The starting design is a nanobody (VHH) modelled against a PAAR domain-containing protein.

Target sequence, which may be one domain of the protein: MIFDGDHTTVAGTVQAKATPFALDGRHIAHEDDAVFCPVCKTIGKIKCIGPRIPMTGPDGRRVALSDDLCVCKCPAPPLLIPSQHVMSVDV

Starting nanobody: QVQLVESGGGLVQPRGSLRLSCAASGFTVDNYNTSWYRQAPGKEREMVSTIAKGSDYINYSDSVKGRFTISRDNAKNTVYLHMNSLKPEDTAVYYCNALRYRLNPWGQGTQVTVSS

In silico complex, binder last:
Amino acid sequence: MIFDGDHTTVAGTVQAKATPFALDGRHIAHEDDAVFCPVCKTIGKIKCIGPRIPMTGPDGRRVALSDDLCVCKCPAPPLLIPSQHVMSVDV
Amino acid sequence: QVQLVESGGGLVQPRGSLRLSCAASGFTVDNYNTSWYRQAPGKEREMVSTIAKGSDYINYSDSVKGRFTISRDNAKNTVYLHMNSLKPEDTAVYYCNALRYRLNPWGQGTQVTVSS
């Protein structure tokens, strides 16, 4: 699950404060929420991809999950990183 | 062992066609965002095309739109790049890359040379 202030694989920042749907005082990100991308210096939008358990906010937009896209001007869209996971190297 | 292997490169005349293959082993390619990049001598590596997991998103760089097509064959665990109307400026080493938020394997590259 992605929250306001979570980052992308290129250190972009999710901007989800406009939605009233929150957990523990943190706004939950949804499809089409804004993401600032520092690489292309634009505001991208969240695009939900792949199969998932159906979860929608009050306005019918899908809840954003890890590996969803930041569709910005970067040709290869960055991926969303969940703040509640410790980054680990499992190779 | 996670591995990507590119193949299908070679020498081709202008306006010719090639199909590159990116075969994955040790993981299911449909679970990753797969991209083709290329690097010409003395230039920075650039994205050519990307296909997201589940095929929900496909993108091309402006320089290849309308000439190249990316596709995925899940039965063969392989991503393809169909290249048509090739130009000398398409000469480069082509790499495939698979990405999830925790994993980013790369292939070794395959050379494409378009004679002038």
């Amino acid at each position: 699950m992605i929250f306001d202030g979570d980052h992308t694989t290129v250190a972009g920042t999710v901007q989800a404060k406009a939605t009233p749907f929150a957990l523990d005082g943190r706004h939950i990100a949804h499809e089409d929420d804004a993401v600032f991308c520092p690489v292309c210096k634009t505001i991208g939008k969240i695009k939900c991809i792949g199969p998932r358990i159906p979860m929608t906010g009050p306005d019918g937009r899908r809840v954003a999950l890890s590996d969803d896209l930041c569709v910005c001007k970067c040709p290869a869209p960055p991926l969303l990183i969940p703040s509640q996971h410790v980054m680990s190297v499992d190779v | 062992q996670v591995q990507l292997v590119e193949s299908g490169g070679g020498l081709v005349q202008p306006r010719g066609s090639l199909r590159l293959s990116c075969a994955a082993s040790g993981f299911t390619v449909d679970n990753y965002n797969t991209s083709w990049y290329r690097q010409a001598p003395g230039k920075e590596r650039e994205m050519v095309s990307t296909i997201a997991k589940g095929s929900d998103y496909i993108n091309y760089s402006d320089s290849v739109k309308g000439r190249f097509t990316i596709s995925r064959d899940n039965a063969k665990n392989t991503v393809y790049l169909h290249m048509n109307s090739l130009k000398p400026e398409d000469t480069a080493v082509y790499y495939c890359n698979a990405l999830r938020y925790r994993l980013n394997p790369w292939g070794q590259g395959t050379q494409v040379t378009v004679s002038s």

Both chains are numbered sequentially, without an antibody numbering scheme. All structures and binding outcomes here are computational predictions, not measurements.

The nanobody sits mostly on the target's loops. In CDR2, A52, K53 and D56 surround target I49, Y57 lies against target L69, V71 and P77, and D56 and N59 hydrogen-bond to the target backbone at G50 and P75, respectively. Framework M47 rests on target P75 and A76. In CDR3, L99 meets target L79, R100 and Y101 engage the region around target D67, and R102 reaches target S88 and D90.

## Mutant 1: Y101S

Binder Y101 lies against target S66, D67, I81 and P82, and its backbone hydrogen-bonds to D67. Serine here is predicted to diminish binding, so the starting design remains the incumbent. The mutant has no reliable pose, but serine is probably too small to cover the surface under the ring.

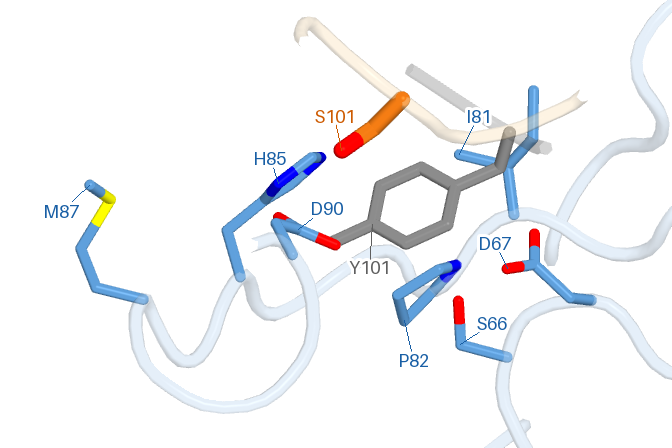
Y101S is shown near target S66, D67, I81 and P82, with the old side chain gray, the new one orange and target residues blue. Dashes in these pictures mark polar contacts in a single prediction; the text counts only contacts that most of the models share.

## Mutant 2: S35R, K53R, L99I

These substitutions span the three CDRs, where S35 grazes target A76, K53 contacts target I49 and L99 contacts target L79. Together they are predicted to boost binding, and all are carried forward. R35 rests on A76 and hydrogen-bonds to the backbone of target P77. R53 keeps I49 and forms a backbone-to-backbone hydrogen bond with target G50, despite lying near the like-charged target R52, while I99 keeps L79. The added hydrogen bonds may help, though this mutant alone cannot apportion the gain.

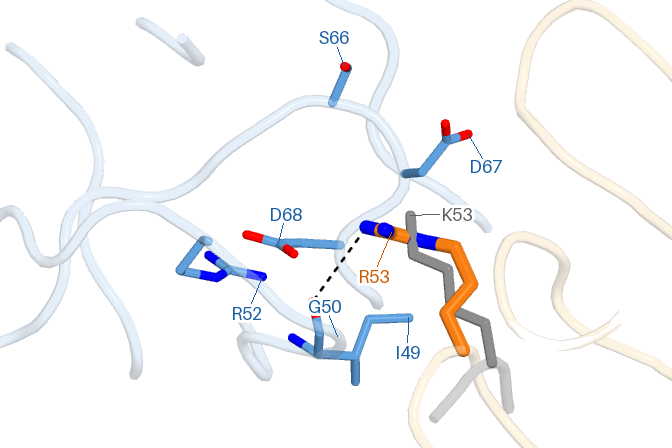
K53R is shown with target I49, G50, R52 and D67.

## Mutant 3: R35S

Binder R35, which touches target A76 and bonds to the P77 backbone, reverts to serine. The result is expected to be a much weaker binder, and R35 stays. No dependable pose emerges, but the reversion shows that arginine matters in this background, plausibly because it spans a gap that serine cannot.

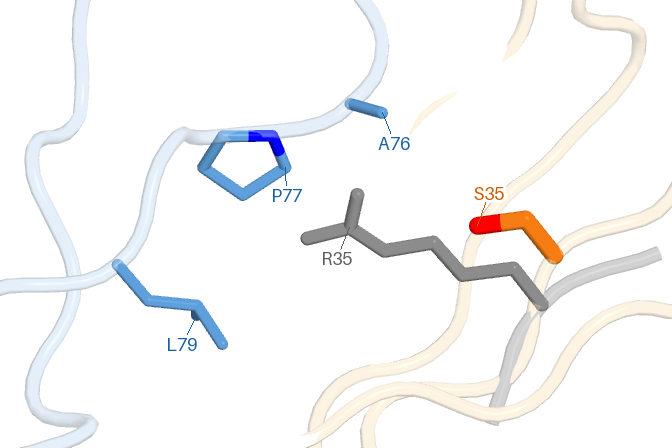
R35S is shown beside target A76, P77 and L79.

## Mutant 4: R35F, Y57I, R100A

This mutant alters R35 at target A76 and P77, Y57 at target L69, V71 and P77, and R100, which forms a salt bridge with target D67. The combination is predicted to diminish binding sharply and is dropped. With three sites changed and no trustworthy pose, the loss cannot be assigned to any one substitution.

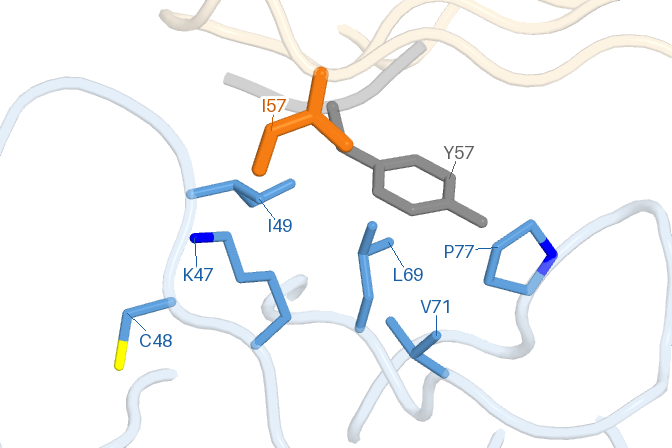
Y57I, laid onto the incumbent's pose, is shown with target K47, I49, L69, V71 and P77.

## Mutant 5: R100N

Neutral asparagine replaces the CDR3 arginine that pairs with target D67. This is predicted to boost binding, making the mutant the new incumbent. N100 only brushes target T9, D67 and L79. Elsewhere, binder N33 gains target L79, Y57 trades target P77 for K47, M47 leaves target A76, and R35 loses its hydrogen bond to P77. The salt bridge appears dispensable, although these mixed changes do not clearly explain the gain.

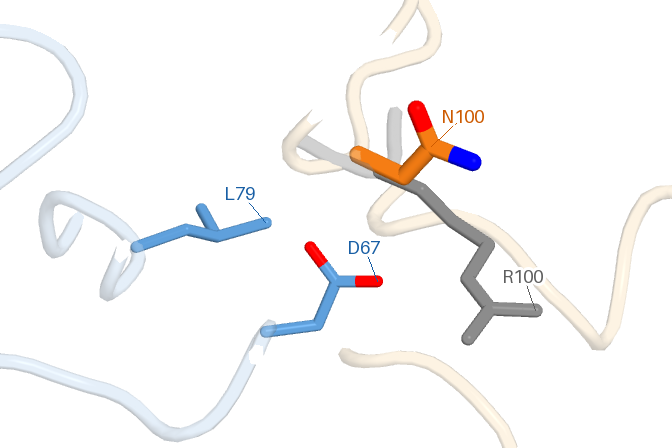
R100N is shown with target D67 and L79.

## Mutant 6: R35K, S55Y, Y101L

In the incumbent, R35 rests on target A76, S55 skims target I49 and G50, and Y101 covers target S66, D67, I81, P82 and H85. Changing all three is expected to give a far weaker binder, so none is kept. The mutant cannot be placed with confidence. Losing the tyrosine is a plausible contributor, given Y101S, but its share is not isolated.

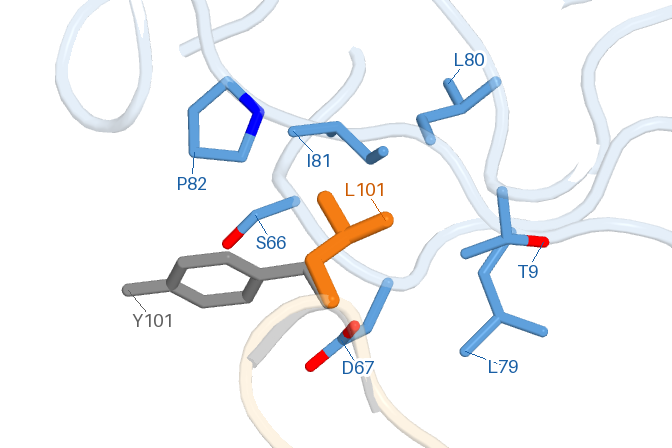
Y101L, laid onto the incumbent's pose, is shown with target S66, D67, I81 and P82.

## Mutant 7: N59F

Phenylalanine replaces CDR2 N59, now only in light contact with target P75 and P77. The substitution is predicted to diminish binding greatly, and N59 is retained. F59 scarcely reaches P75, while binder M47 regains target A76 and N33 loses target L79. The ring may be a poor trade because it finds little to pack against and cannot make the backbone hydrogen bond available to asparagine.

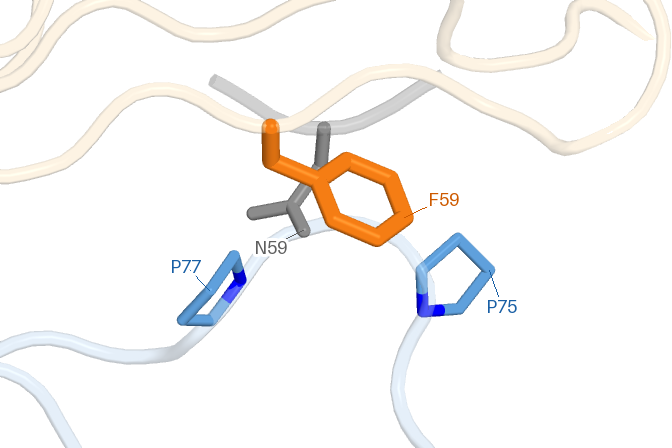
N59F is shown next to target P75 and P77.

## Mutant 8: I99M

CDR3 I99, seated against target T9 and L79, becomes methionine. A weaker binder is expected, and the incumbent stands. M99 touches the same two residues, while binder Y57 regains target P77 and N59 bonds to the target P75 backbone. The contacts do not account for the loss; flexible methionine may cost more to hold in place than branched isoleucine.

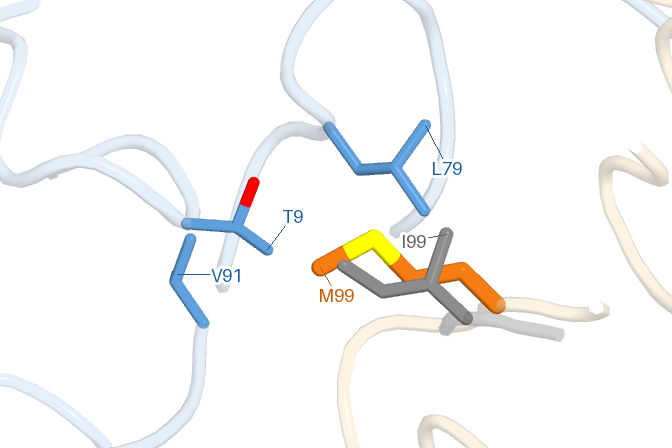
I99M is shown with target T9, L79 and V91.

## Mutant 9: Y101E

Glutamate replaces binder Y101 over target S66, D67, I81, P82 and H85. It is predicted to diminish binding severely and is not adopted. There is no reliable pose to inspect, but the substitution removes the aromatic surface and probably brings a negative charge close to that of D67.

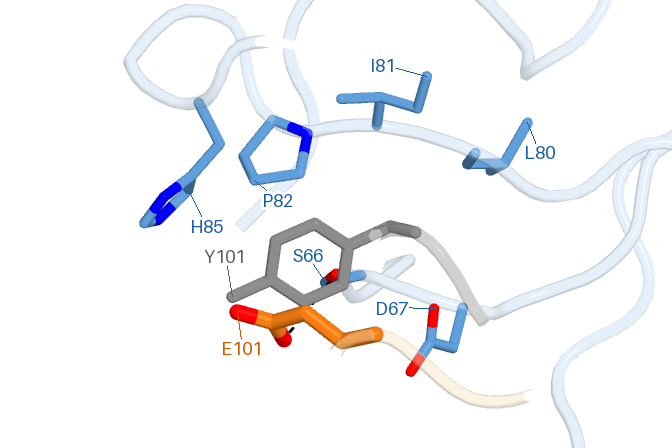
Y101E is shown among target S66, D67, I81, P82 and H85.

## Mutant 10: N33Q

CDR1 N33, which contacts target L79, is lengthened by one methylene group. The mutant is expected to be a stronger binder and becomes the incumbent. Q33 keeps L79, adds contact with target P77 and hydrogen-bonds to its backbone. Binder R35 and N59 recover their bonds to the target backbone at P77 and P75, and Y57 returns to P77. Proline has no backbone NH but offers a carbonyl, which the longer amide seems better able to reach.

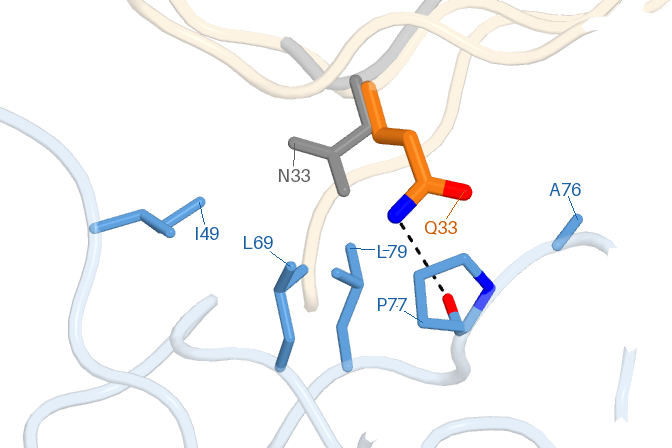
N33Q is shown with target A76, P77 and L79.

## Mutant 11: Q33R, I99E, N100R

Charged residues replace Q33 at target P77 and L79, I99 at target T9 and L79, and N100, which lightly touches target T9, D67 and L79. The set is predicted to diminish binding substantially, leaving the incumbent in place. No convincing pose is found. Burying charge beside hydrophobic L79 could be costly, but the substitutions are not separated here.

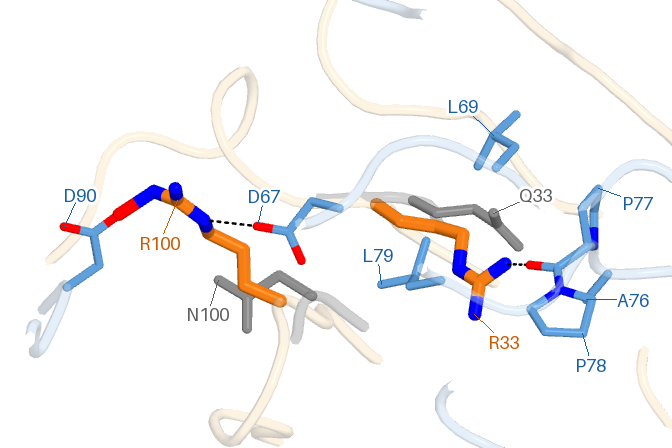
Q33R and N100R are shown with target D67, P77, L79 and D90.

## Mutant 12: Y101R

Arginine takes the place of binder Y101 against target S66, D67, I81 and P82. This mutant is expected to be a weaker binder, so tyrosine stays. R101 keeps the backbone hydrogen bond to D67, still touches D67 and P82, and adds a salt bridge to D67, but it loses S66 and I81. Complementary charge apparently does not make up for the ring's broader packing.

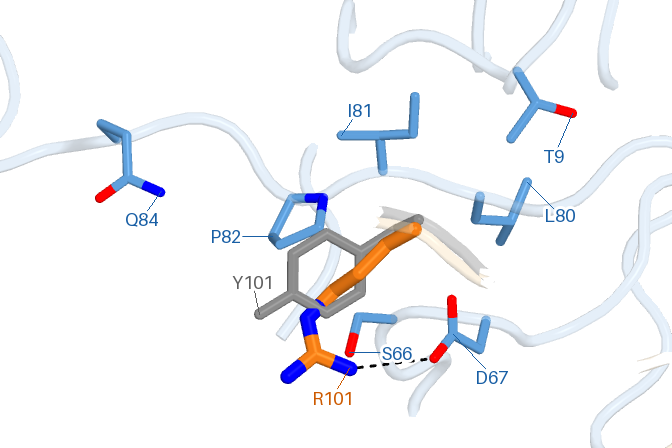
Y101R is shown with target S66, D67, I81 and P82.

## Mutant 13: R35F

Phenylalanine, this time alone, replaces binder R35, which contacts target A76 and bonds to the P77 backbone. It is predicted to diminish binding and is discarded. F35 lies against A76 and P77 but cannot make that hydrogen bond. Binder Q33 also loses its bond to P77 while gaining target L69, T50 leaves A76, and A52 gains target I49. Taken with the serine reversion, this suggests that position 35 benefits from both reach and a hydrogen-bond donor.

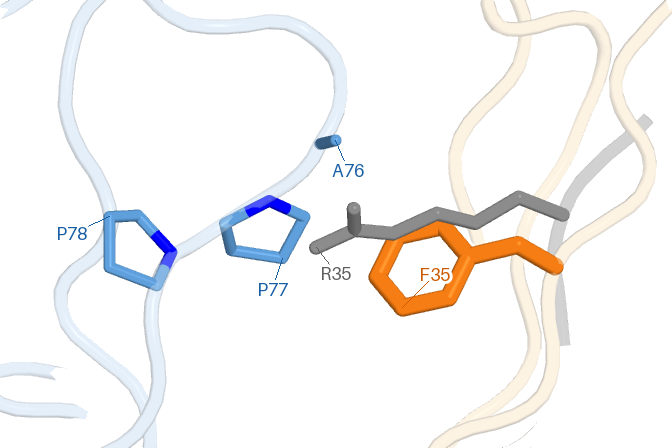
R35F is shown beside target A76, P77 and P78.

## Mutant 14: T50F

CDR2 T50, in contact with target A76, becomes phenylalanine. The substitution is predicted to boost binding and is carried forward. F50 covers both A76 and P77. Binder A52 and S55 gain target I49 and R53 gains target D67, while D56 loses target I49 and G50 and Y57 leaves P77. Aromatic rings pack well against proline, which may explain the gain, though the other CDR2 shifts could contribute.

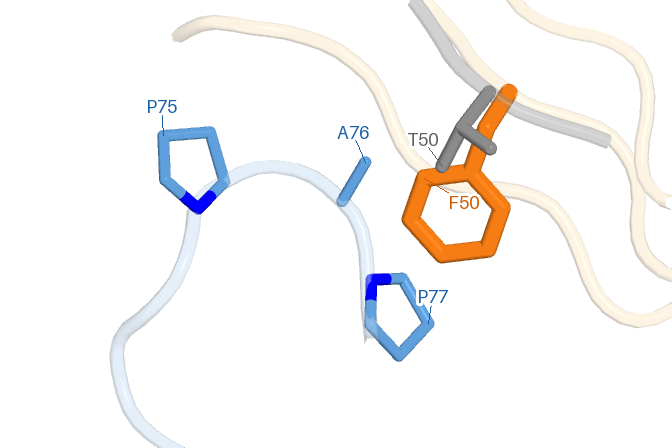
T50F is shown with target P75, A76 and P77.

## Mutant 15: G54R

Arginine replaces CDR2 G54, which just grazes target G50 and P51. Predicted binding is essentially unchanged, and the incumbent keeps glycine. R54 rests on P51, but this contact is probably too peripheral to add much.

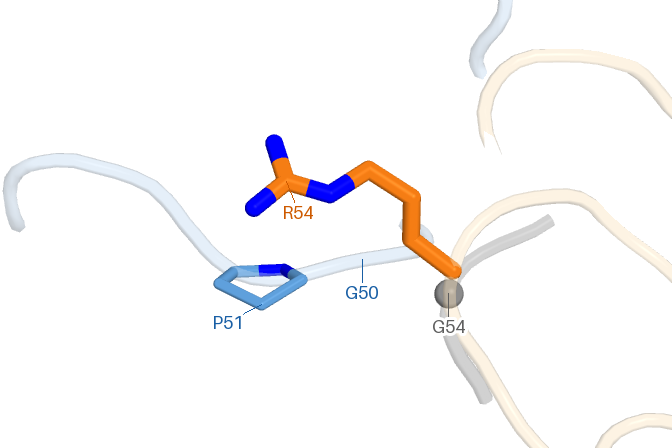
G54R is shown near target G50 and P51.

## Mutant 16: F50H

Binder F50, lying over target A76 and P77, changes to histidine. A much weaker binder is expected, so F50 remains. H50 keeps only P77. Binder Q33 abandons P77 to touch target L69 and bond to the target D67 backbone, R53 loses D67, and M47 gains A76. The smaller, more polar ring likely suits this nonpolar patch poorly, and the shift of Q33 may compound the loss.

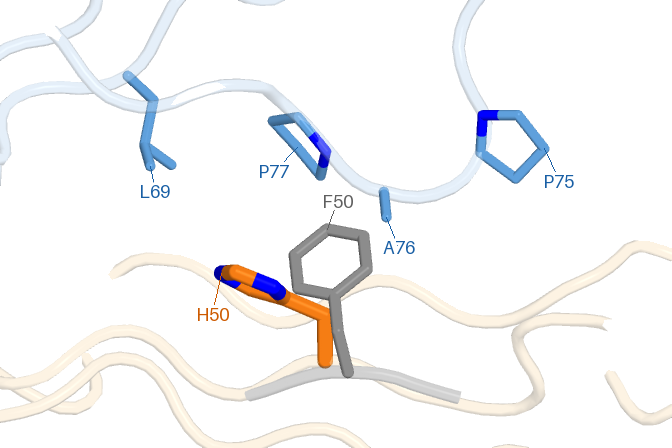
F50H is shown with target L69, P75, A76 and P77.

## Mutant 17: Q33I

Isoleucine replaces binder Q33, which touches target P77 and hydrogen-bonds to its backbone. The change is predicted to diminish binding markedly and is not kept. I33 instead contacts target I49, L69 and L79. Binder R35 loses its bond to P77, F50 loses target A76 and S55 loses I49, although M47 gains A76 and R53 forms a salt bridge with target D68. Extra hydrophobic contact seems a poor substitute for polar anchoring to the P77 backbone.

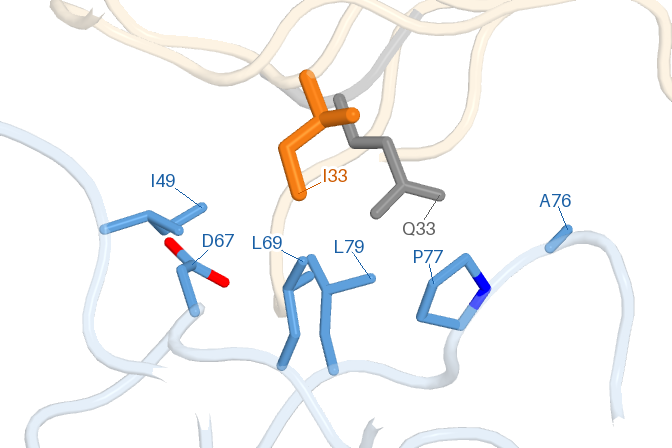
Q33I is shown with target I49, L69, P77 and L79.

## The resulting design

The best design is mutant 14, which carries N33Q, S35R, T50F, K53R, L99I and R100N. It has a confidently modelled interface and is expected to be a far stronger binder than the starting nanobody.

Final sequence: QVQLVESGGGLVQPRGSLRLSCAASGFTVDNYQTRWYRQAPGKEREMVSFIARGSDYINYSDSVKGRFTISRDNAKNTVYLHMNSLKPEDTAVYYCNAINYRLNPWGQGTQVTVSS

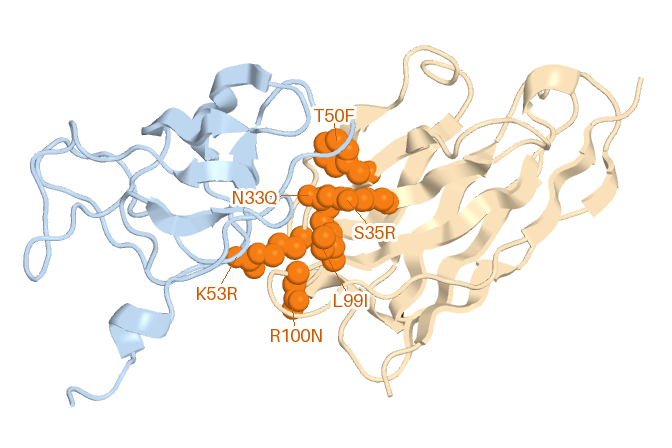
The whole complex is shown with the target pale blue, the binder pale orange and the side chains that differ from the start as orange spheres.

## What the predictions favor

The predictions favor a binder that grips the target's P75–P77 loop with both hydrogen bonds and nonpolar packing. Long donors, Q33 and R35, reach the P77 backbone, while a nonpolar aromatic ring, F50, covers A76 and P77. In CDR3, they favor branched, hydrophobic I99 against target T9 and L79, and Y101 across target S66, D67, I81 and P82. Binder A52, R53, S55 and Y57 complete the interface around target I49, though their individual contributions are untested. Asparagine is preferred to arginine at binder position 100, and position 54 accepts glycine or arginine.

The predictions disfavor swapping the donors at binder positions 33 and 35 for hydrophobic residues, placing histidine at 50, phenylalanine at 59 or methionine at 99, and replacing Y101 with a small or charged side chain. A new salt bridge or extra hydrophobic contact is not predicted to help when it costs the hold on target P77 or the packing of binder Y101.